Client: Which surface of the target does this minibinder cover?

Consultant: A helical face of an exported protein from Metallibacterium, where small hydrophobic patches lie among arginines, histidines and other polar side chains.

Client: The target sequence is: MLDRMQLQNHRITQQVREGELNHAQAHALRRNDARIAGREQALARRNGGYITKKQQAHLNRRLNDNSKRIGH

The starting binder is: MSDSERQREKIKQIQEVYLEILDVLWSAFIAAAKAGEAGDKKAAKLSRKILKLIRDTMDAYDEVYRAEFRRLARLEREEAQQ

Predicted structure:
């Protein structure tokens, strides 16, 4: 999850600099990533420091949905 | 330069600084979170603090941005009535 999130944040910055995203689009995408990260932290704390494979798959699907809005 | 043009430049500068701030904060968050996953409990705690800072920064930006765009709209209305 973290490696994909790092890549998404780098690409968001790149796409704003290239003119492919405006600042409002970048803001919304980063806020969604913050929600996903916050959800993962809450689940890990609830489960004693880990998340289940099912929870991880769900969070990765949400990251994939956000990646589609970033483009390539 | 008109008042609305000055306001547009101010908004552009705020947006550019905000983009750079979030890029740095996200990089710091990822580094701390990775160390936390590797077993560094202090880094895990730091990652939670940085994520809160990211959310608070986004909230502050939303408030500033709304206020600055409302001001721009008022200036543009006033200039259109001249």
């Amino acid at each position: 999850m973290l490696d994909r999130m790092q890549l998404q944040n780098h690409r968001i910055t790149q796409q704003v600099r290239e003119g492919e995203l405006n600042h409002a689009q970048a803001h919304a995408l980063r806020r969604n990533d913050a929600r996903i990260a916050g959800r993962e932290q809450a689940l890990a704390r609830r489960n004693g420091g880990y998340i289940t494979k099912k929870q991880q798959a769900h969070l990765n699907r949400r990251l994939n949905d956000n990646s589609k809005r970033i483009g390539h | 330069m008109s008042d609305s043009e000055r306001q547009r430049e101010k908004i552009k500068q705020i947006q550019e600084v905000y983009l750079e701030i979030l890029d740095v904060l996200w990089s710091a968050f990822i580094a701390a979170a990775k160390a936390g996953e590797a077993g560094d409990k202090k880094a895990a705690k730091l990652s939670r603090k940085i994520l809160k800072l990211i959310r608070d920064t986004m909230d502050a930006y939303d408030e500033v941005y709304r206020a600055e765009f409302r001001r721009l709209a008022r200036l543009e209305r006033e200039e259109a009535q001249q």

How do they meet?

Consultant: The binder's first helix runs past target L2, N9, T13, H23 and R30, and its second covers target R31, A34 and Q41. Both reach target H27. Every structure and effect on binding here comes from computation, not experiment. Each round makes swaps in the reference, the best binder so far.

Client: Would you keep L19F or drop it?

Consultant: Keep it as the reference; predicted binding improves. On the first helix, leucine lies against target V16 and H23. Phenylalanine also packs against T13 and R30, probably filling that patch better. Binder E20 and D23 gain salt bridges to target R17 and R30, respectively.

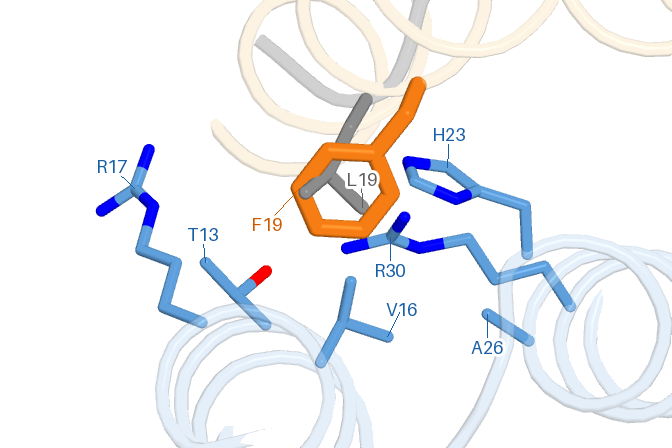
L19F, with the old side chain gray, the new one orange, and target residues including T13, V16, H23 and R30 blue. Here and below, any dashes link polar atoms that lie close in one sampled model; some don't hold up in repeat predictions, and the text doesn't count them.

Client: Rate E16D+F29N+R55H: helps, hurts, or neutral?

Consultant: Hurts badly, by prediction. Binder E16 and R55 only graze the target, while F29 rests on target A37. Losing that hydrophobic contact is a plausible cause, but the variant cannot be placed reliably, so its contacts are unknown.

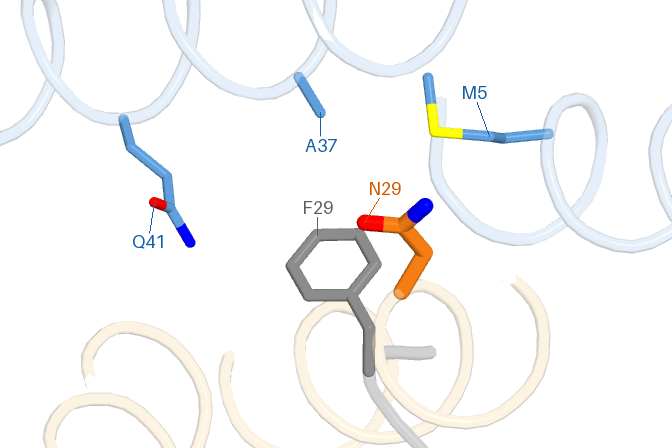
F29N laid onto the reference pose, near target M5, A37 and Q41.

Client: Does F29N+I30Q reduce the binder's hold?

Consultant: Yes, the predicted hold is greatly reduced, again with no dependable pose. Polar amides replace the hydrophobic side chains covering target A37 and Q6. F29N is common to both rounds, which makes it a suspect, though neither isolates it.

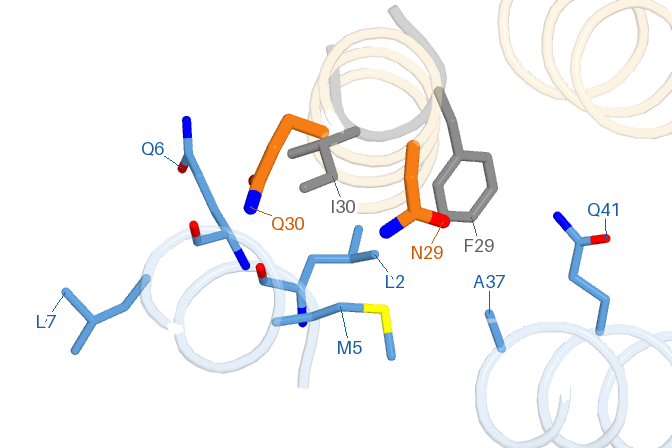
F29N+I30Q laid onto the reference pose, near target L2, M5, Q6 and A37.

Client: Would you keep Q15E+L22F+D23N?

Consultant: Keep it; modelled binding improves, and it becomes the reference. Binder position 15 stays against target H23. The new phenylalanine presses on target N9 and R30, where leucine only brushed R30. Asparagine gives up aspartate's salt bridges but hydrogen-bonds to target N9, T13 and R30. The credit belongs to the set.

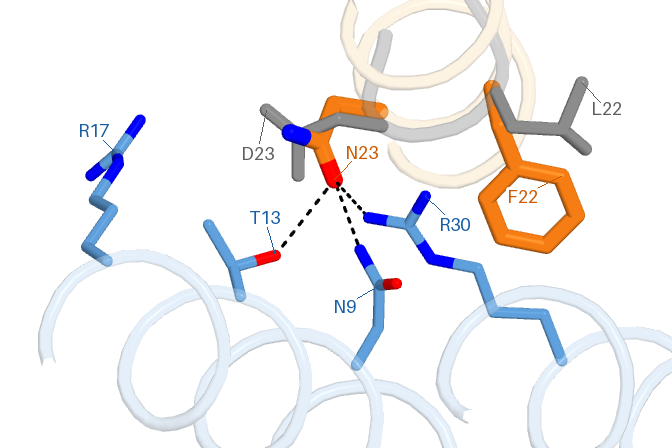
L22F+D23N beside target N9, T13, R17 and R30.

Client: How do you rate F22Q?

Consultant: Neutral in the predictions, so the reference stands. Glutamine loses the ring's packing on target N9 but still lies along R30, suggesting that this position need not be aromatic.

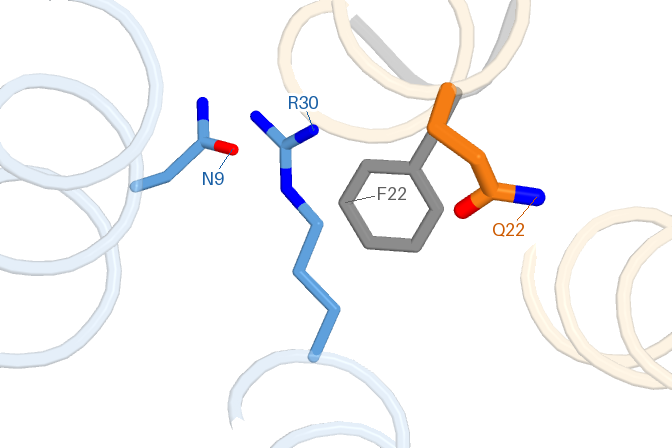
F22Q beside target N9 and R30.

Client: Does F22Y+F29W+L51S weaken the hold?

Consultant: Yes, the computed hold is far weaker. Tyrosine adds a hydrogen bond to the backbone of target R30, and tryptophan reaches target L2 and M5. On the second helix, serine trades leucine's packing on target A37 for a hydrogen bond to Q41. Lost hydrophobic cover or crowding may outweigh the additions.

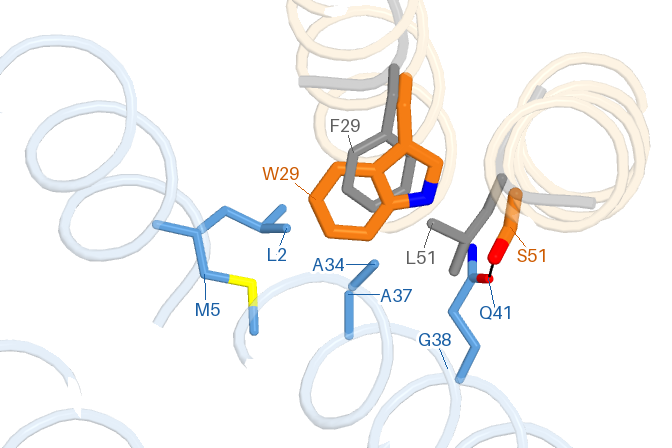
F29W+L51S near target L2, M5, A37 and Q41.

Client: Keep or drop K42A+R55Q?

Consultant: Drop it; predicted binding suffers. Neither second-helix residue has a lasting target contact beforehand, and glutamine merely skims target R31, A34 and G38. Elsewhere, binder Y18 lets go of target H27, but contacts at the swapped positions do not explain the result.

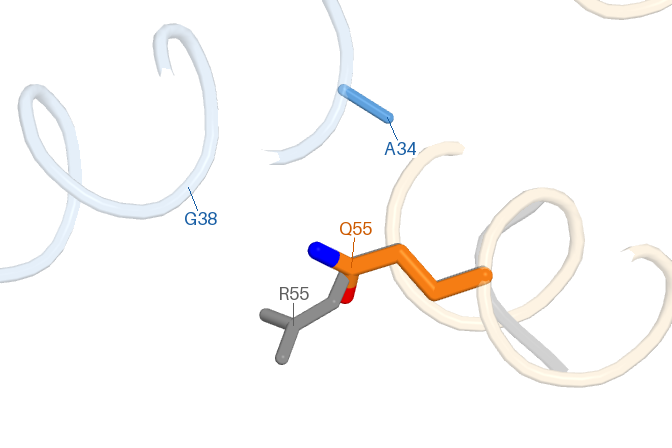
R55Q near target A34 and G38.

Client: Rate R55Q+F69L.

Consultant: Helps, by prediction, and both swaps enter the reference. Glutamine only brushes target R31 and A34, and binder position 69 makes no steady contact with either side chain. The contacts do not explain the gain, or why R55Q fares differently with this partner.

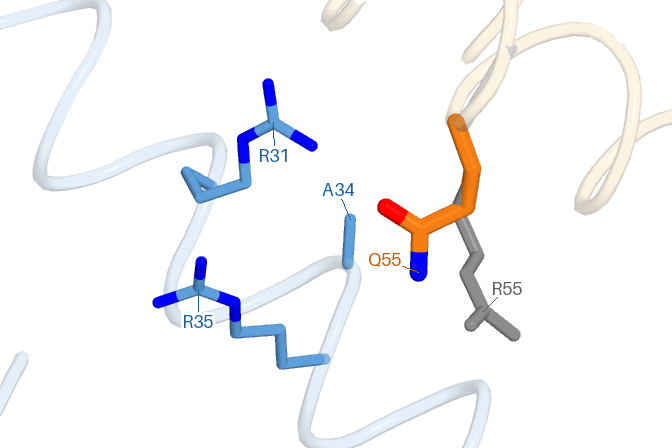
R55Q near target R31, A34 and R35.

Client: Does E15I+Y18M+F19W loosen the hold?

Consultant: Yes, the modelled hold is much looser. Isoleucine still meets target H23, and tryptophan adds packing on A26. Methionine, however, loses tyrosine's hydrogen bond and packing with target H27, a likely cost. The salt bridge from binder E20 to target R17 also goes.

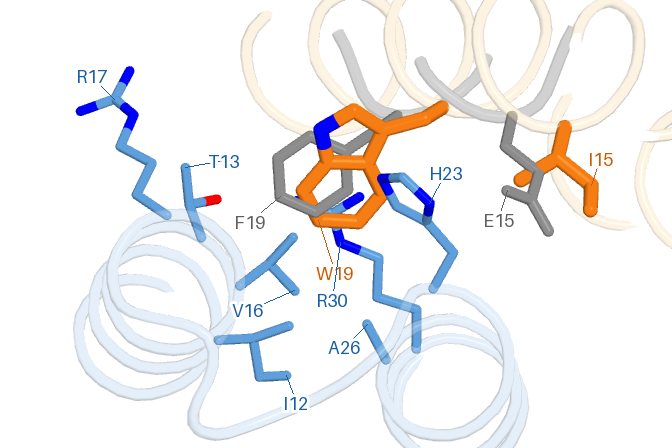
E15I+F19W near target T13, V16, H23, A26 and R30.

Client: Would you keep Y18T+F22M?

Consultant: Drop it; binding is expected to suffer greatly. Methionine retains contact with target R30 but not N9, much as the tolerated glutamine did. That points toward threonine, which seems too short to reach target H27 as tyrosine does.

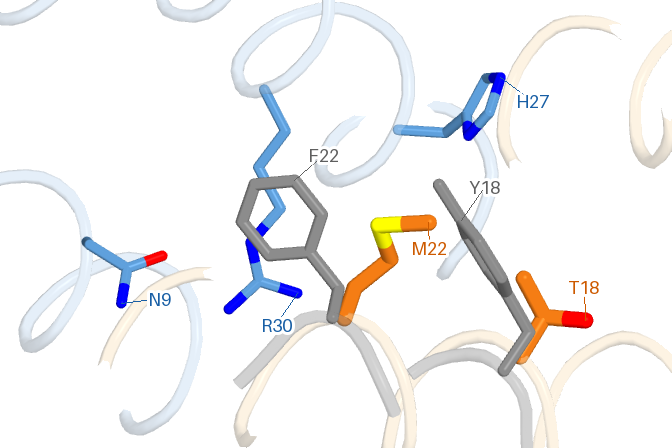
Y18T+F22M beside target N9, H27 and R30.

Client: Does A33W+E37V+D59Y help, hurt, or neither?

Consultant: It hurts predicted binding. Tryptophan spreads from target L2 onto M5, A37, E40 and Q41, and valine removes a negative charge near target E40. But tyrosine forfeits aspartate's salt bridge to target R31, which may cost more than the extra packing returns.

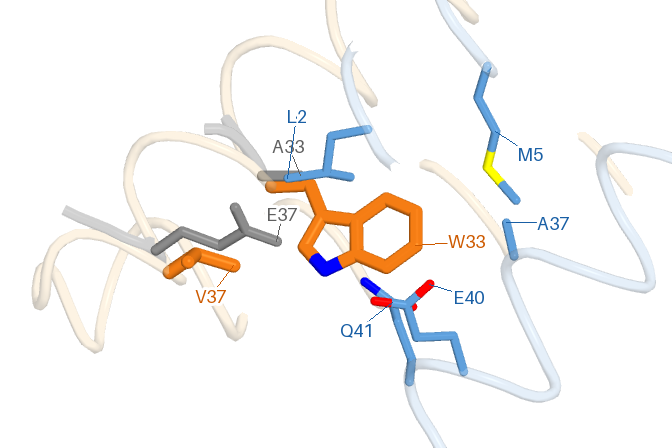
A33W+E37V near target L2, M5, A37, E40 and Q41.

Client: Does M58F reduce the hold?

Consultant: Yes, the predicted hold falls sharply. Methionine on the second helix nestles against target H27, R30 and R31. Phenylalanine keeps those neighbours and adds A34, but the backbone hydrogen bond with target R31 disappears, and binder Y18 loses target H27. The rigid ring probably disturbs a spot that suits a flexible chain.

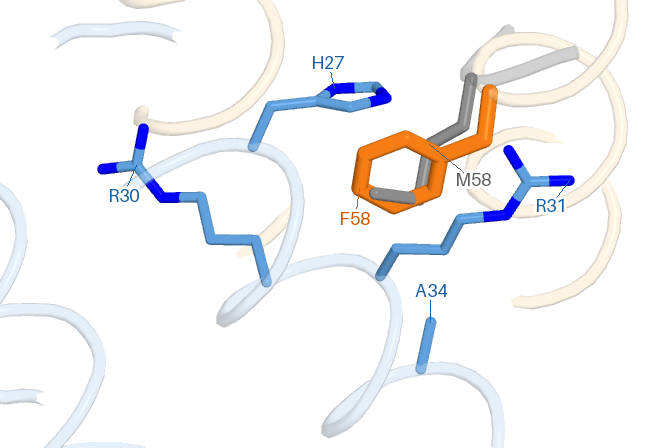
M58F beside target H27, R30, R31 and A34.

Client: Keep or drop N23H+D62P?

Consultant: Drop it; computed binding suffers heavily. Histidine keeps asparagine's hydrogen bond to target T13 but not those to N9 and R30. Proline loses aspartate's hydrogen bond to target H27 and salt bridge to R31, and may distort the second helix. Binder Y18 also parts from target H27.

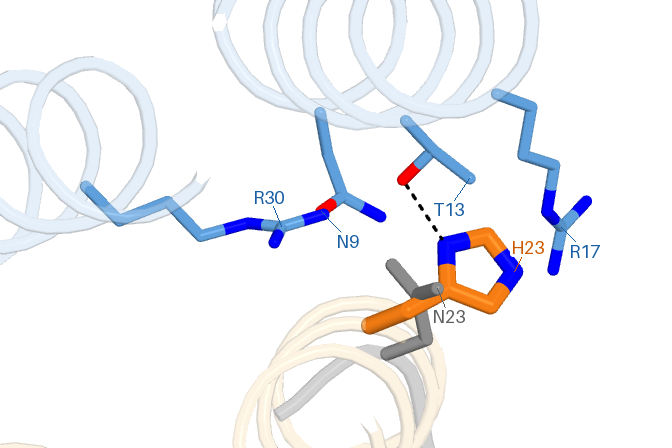
N23H beside target N9, T13, R17 and R30.

Client: What is your rating for A33V+R48Q?

Consultant: Hurts, in the model. Valine touches target L2 just as alanine does. Glutamine removes a positive charge near target R45 but gives up arginine's packing on Q41, and binder E37 slips off target L2. Either swap could be responsible.

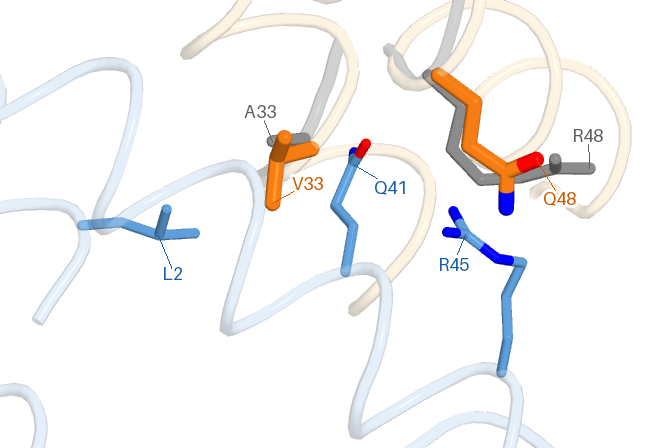
A33V+R48Q near target L2, Q41 and R45.

Client: Does E15D+E16A+Y18V weaken the hold?

Consultant: Yes, the expected hold is far weaker. Binder position 15 still rests on target H23, and position 16 still grazes it. Valine loses tyrosine's contacts with target H27, again suggesting that the long ring and its hydroxyl matter.

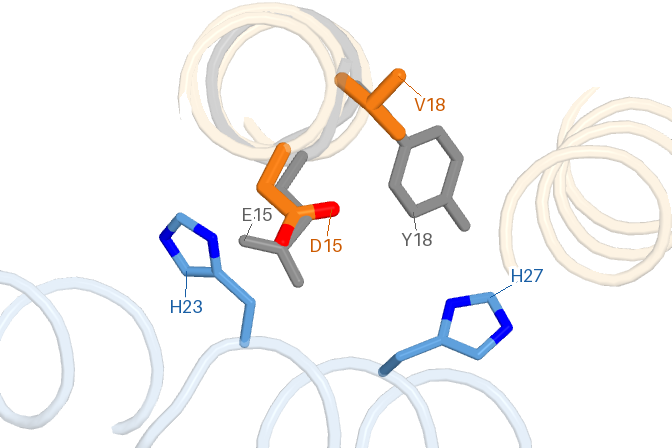
E15D+Y18V beside target H23 and H27.

Client: Would you keep F22S?

Consultant: Drop it; predicted binding suffers. Serine loses the packing on target N9 and scarcely reaches R30. Since glutamine is tolerated here, the likely need is enough length to lie along that arginine.

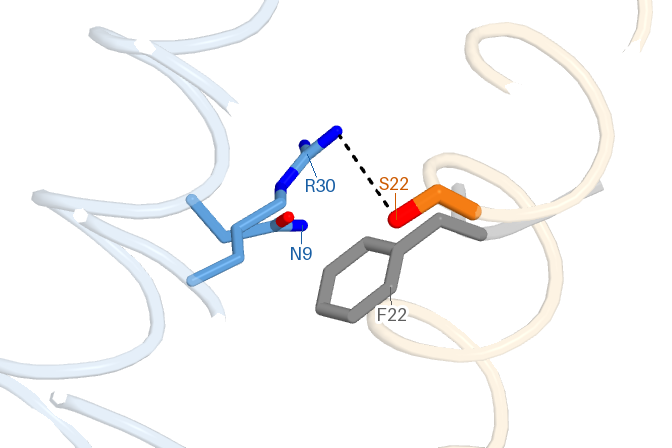
F22S beside target N9 and R30.

Client: Rate E15Q+F19L+M58L.

Consultant: Hurts, by prediction. Glutamine stays on target H23, but binder L19 lacks the ring's contacts with target T13 and V16, and binder L58 lacks methionine's with target R30. Thinner packing is the likely cause, consistent with the first round.

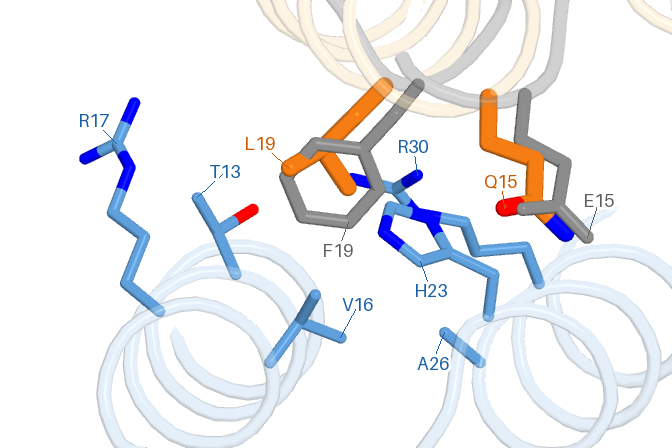
E15Q+F19L near target T13, V16, H23 and R30.

Client: Does N23D reduce the hold?

Consultant: No, the modelled hold is about the same, and the reference keeps asparagine. Aspartate preserves the hydrogen bonds to target N9 and T13, so the missing one to R30 appears dispensable.

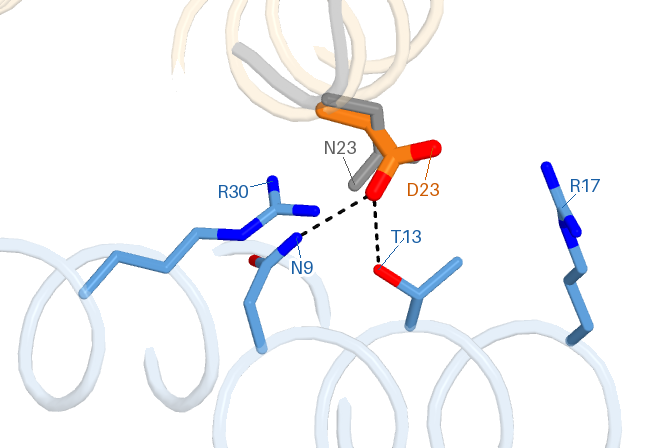
N23D beside target N9, T13, R17 and R30.

Client: Keep or drop R48K?

Consultant: Either way; predicted binding hardly shifts, so arginine stays. Lysine only skims target Q41 but no longer sits close to the like charge of target R45. Those effects may cancel, or both may be minor.

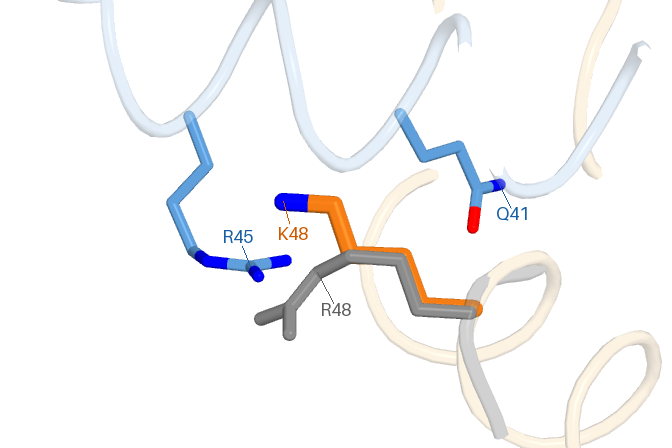
R48K beside target Q41 and R45.

Client: Which design is best overall?

Consultant: The one carrying Q15E+L19F+L22F+D23N+R55Q+F69L. It is predicted to bind far better than the start, with a confidently modelled interface. Its sequence is: MSDSERQREKIKQIEEVYFEIFNVLWSAFIAAAKAGEAGDKKAAKLSRKILKLIQDTMDAYDEVYRAELRRLARLEREEAQQ

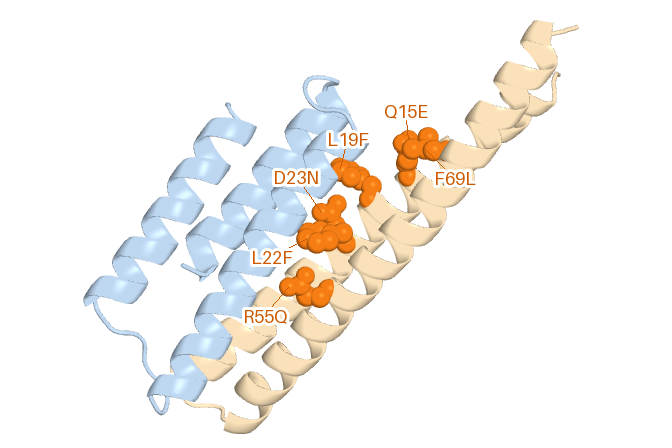
The whole final complex, with the target pale blue, the binder pale orange, and side chains that differ from the start as orange spheres.

Client: What does this target want from a binder?

Consultant: On the binder's first helix, the predictions favor phenylalanine at 19, spanning target T13, V16, H23 and R30; it is the only gain traced to a single swap. They favor tyrosine at 18 against target H27: although it is never swapped alone, every variant losing that contact fares worse. Binder position 22 suits a side chain that reaches target R30, such as phenylalanine or glutamine, and 23 suits asparagine or aspartate, bonding to target N9 and T13.

On the second helix, they favor flexible methionine at 58 over phenylalanine. Less directly, combined swaps support acids at binder 59 and 62 facing target R31, and hydrophobic residues at binder 29 and 51 over target A37. Binder W26 and K34 also make extensive contacts but are untested.

The predictions argue against shortening binder 18, shrinking 22 to serine, making 29 and 30 polar together, and probably placing proline at 62. Extra bulk deserves caution too, since several variants add contacts and still lose predicted binding.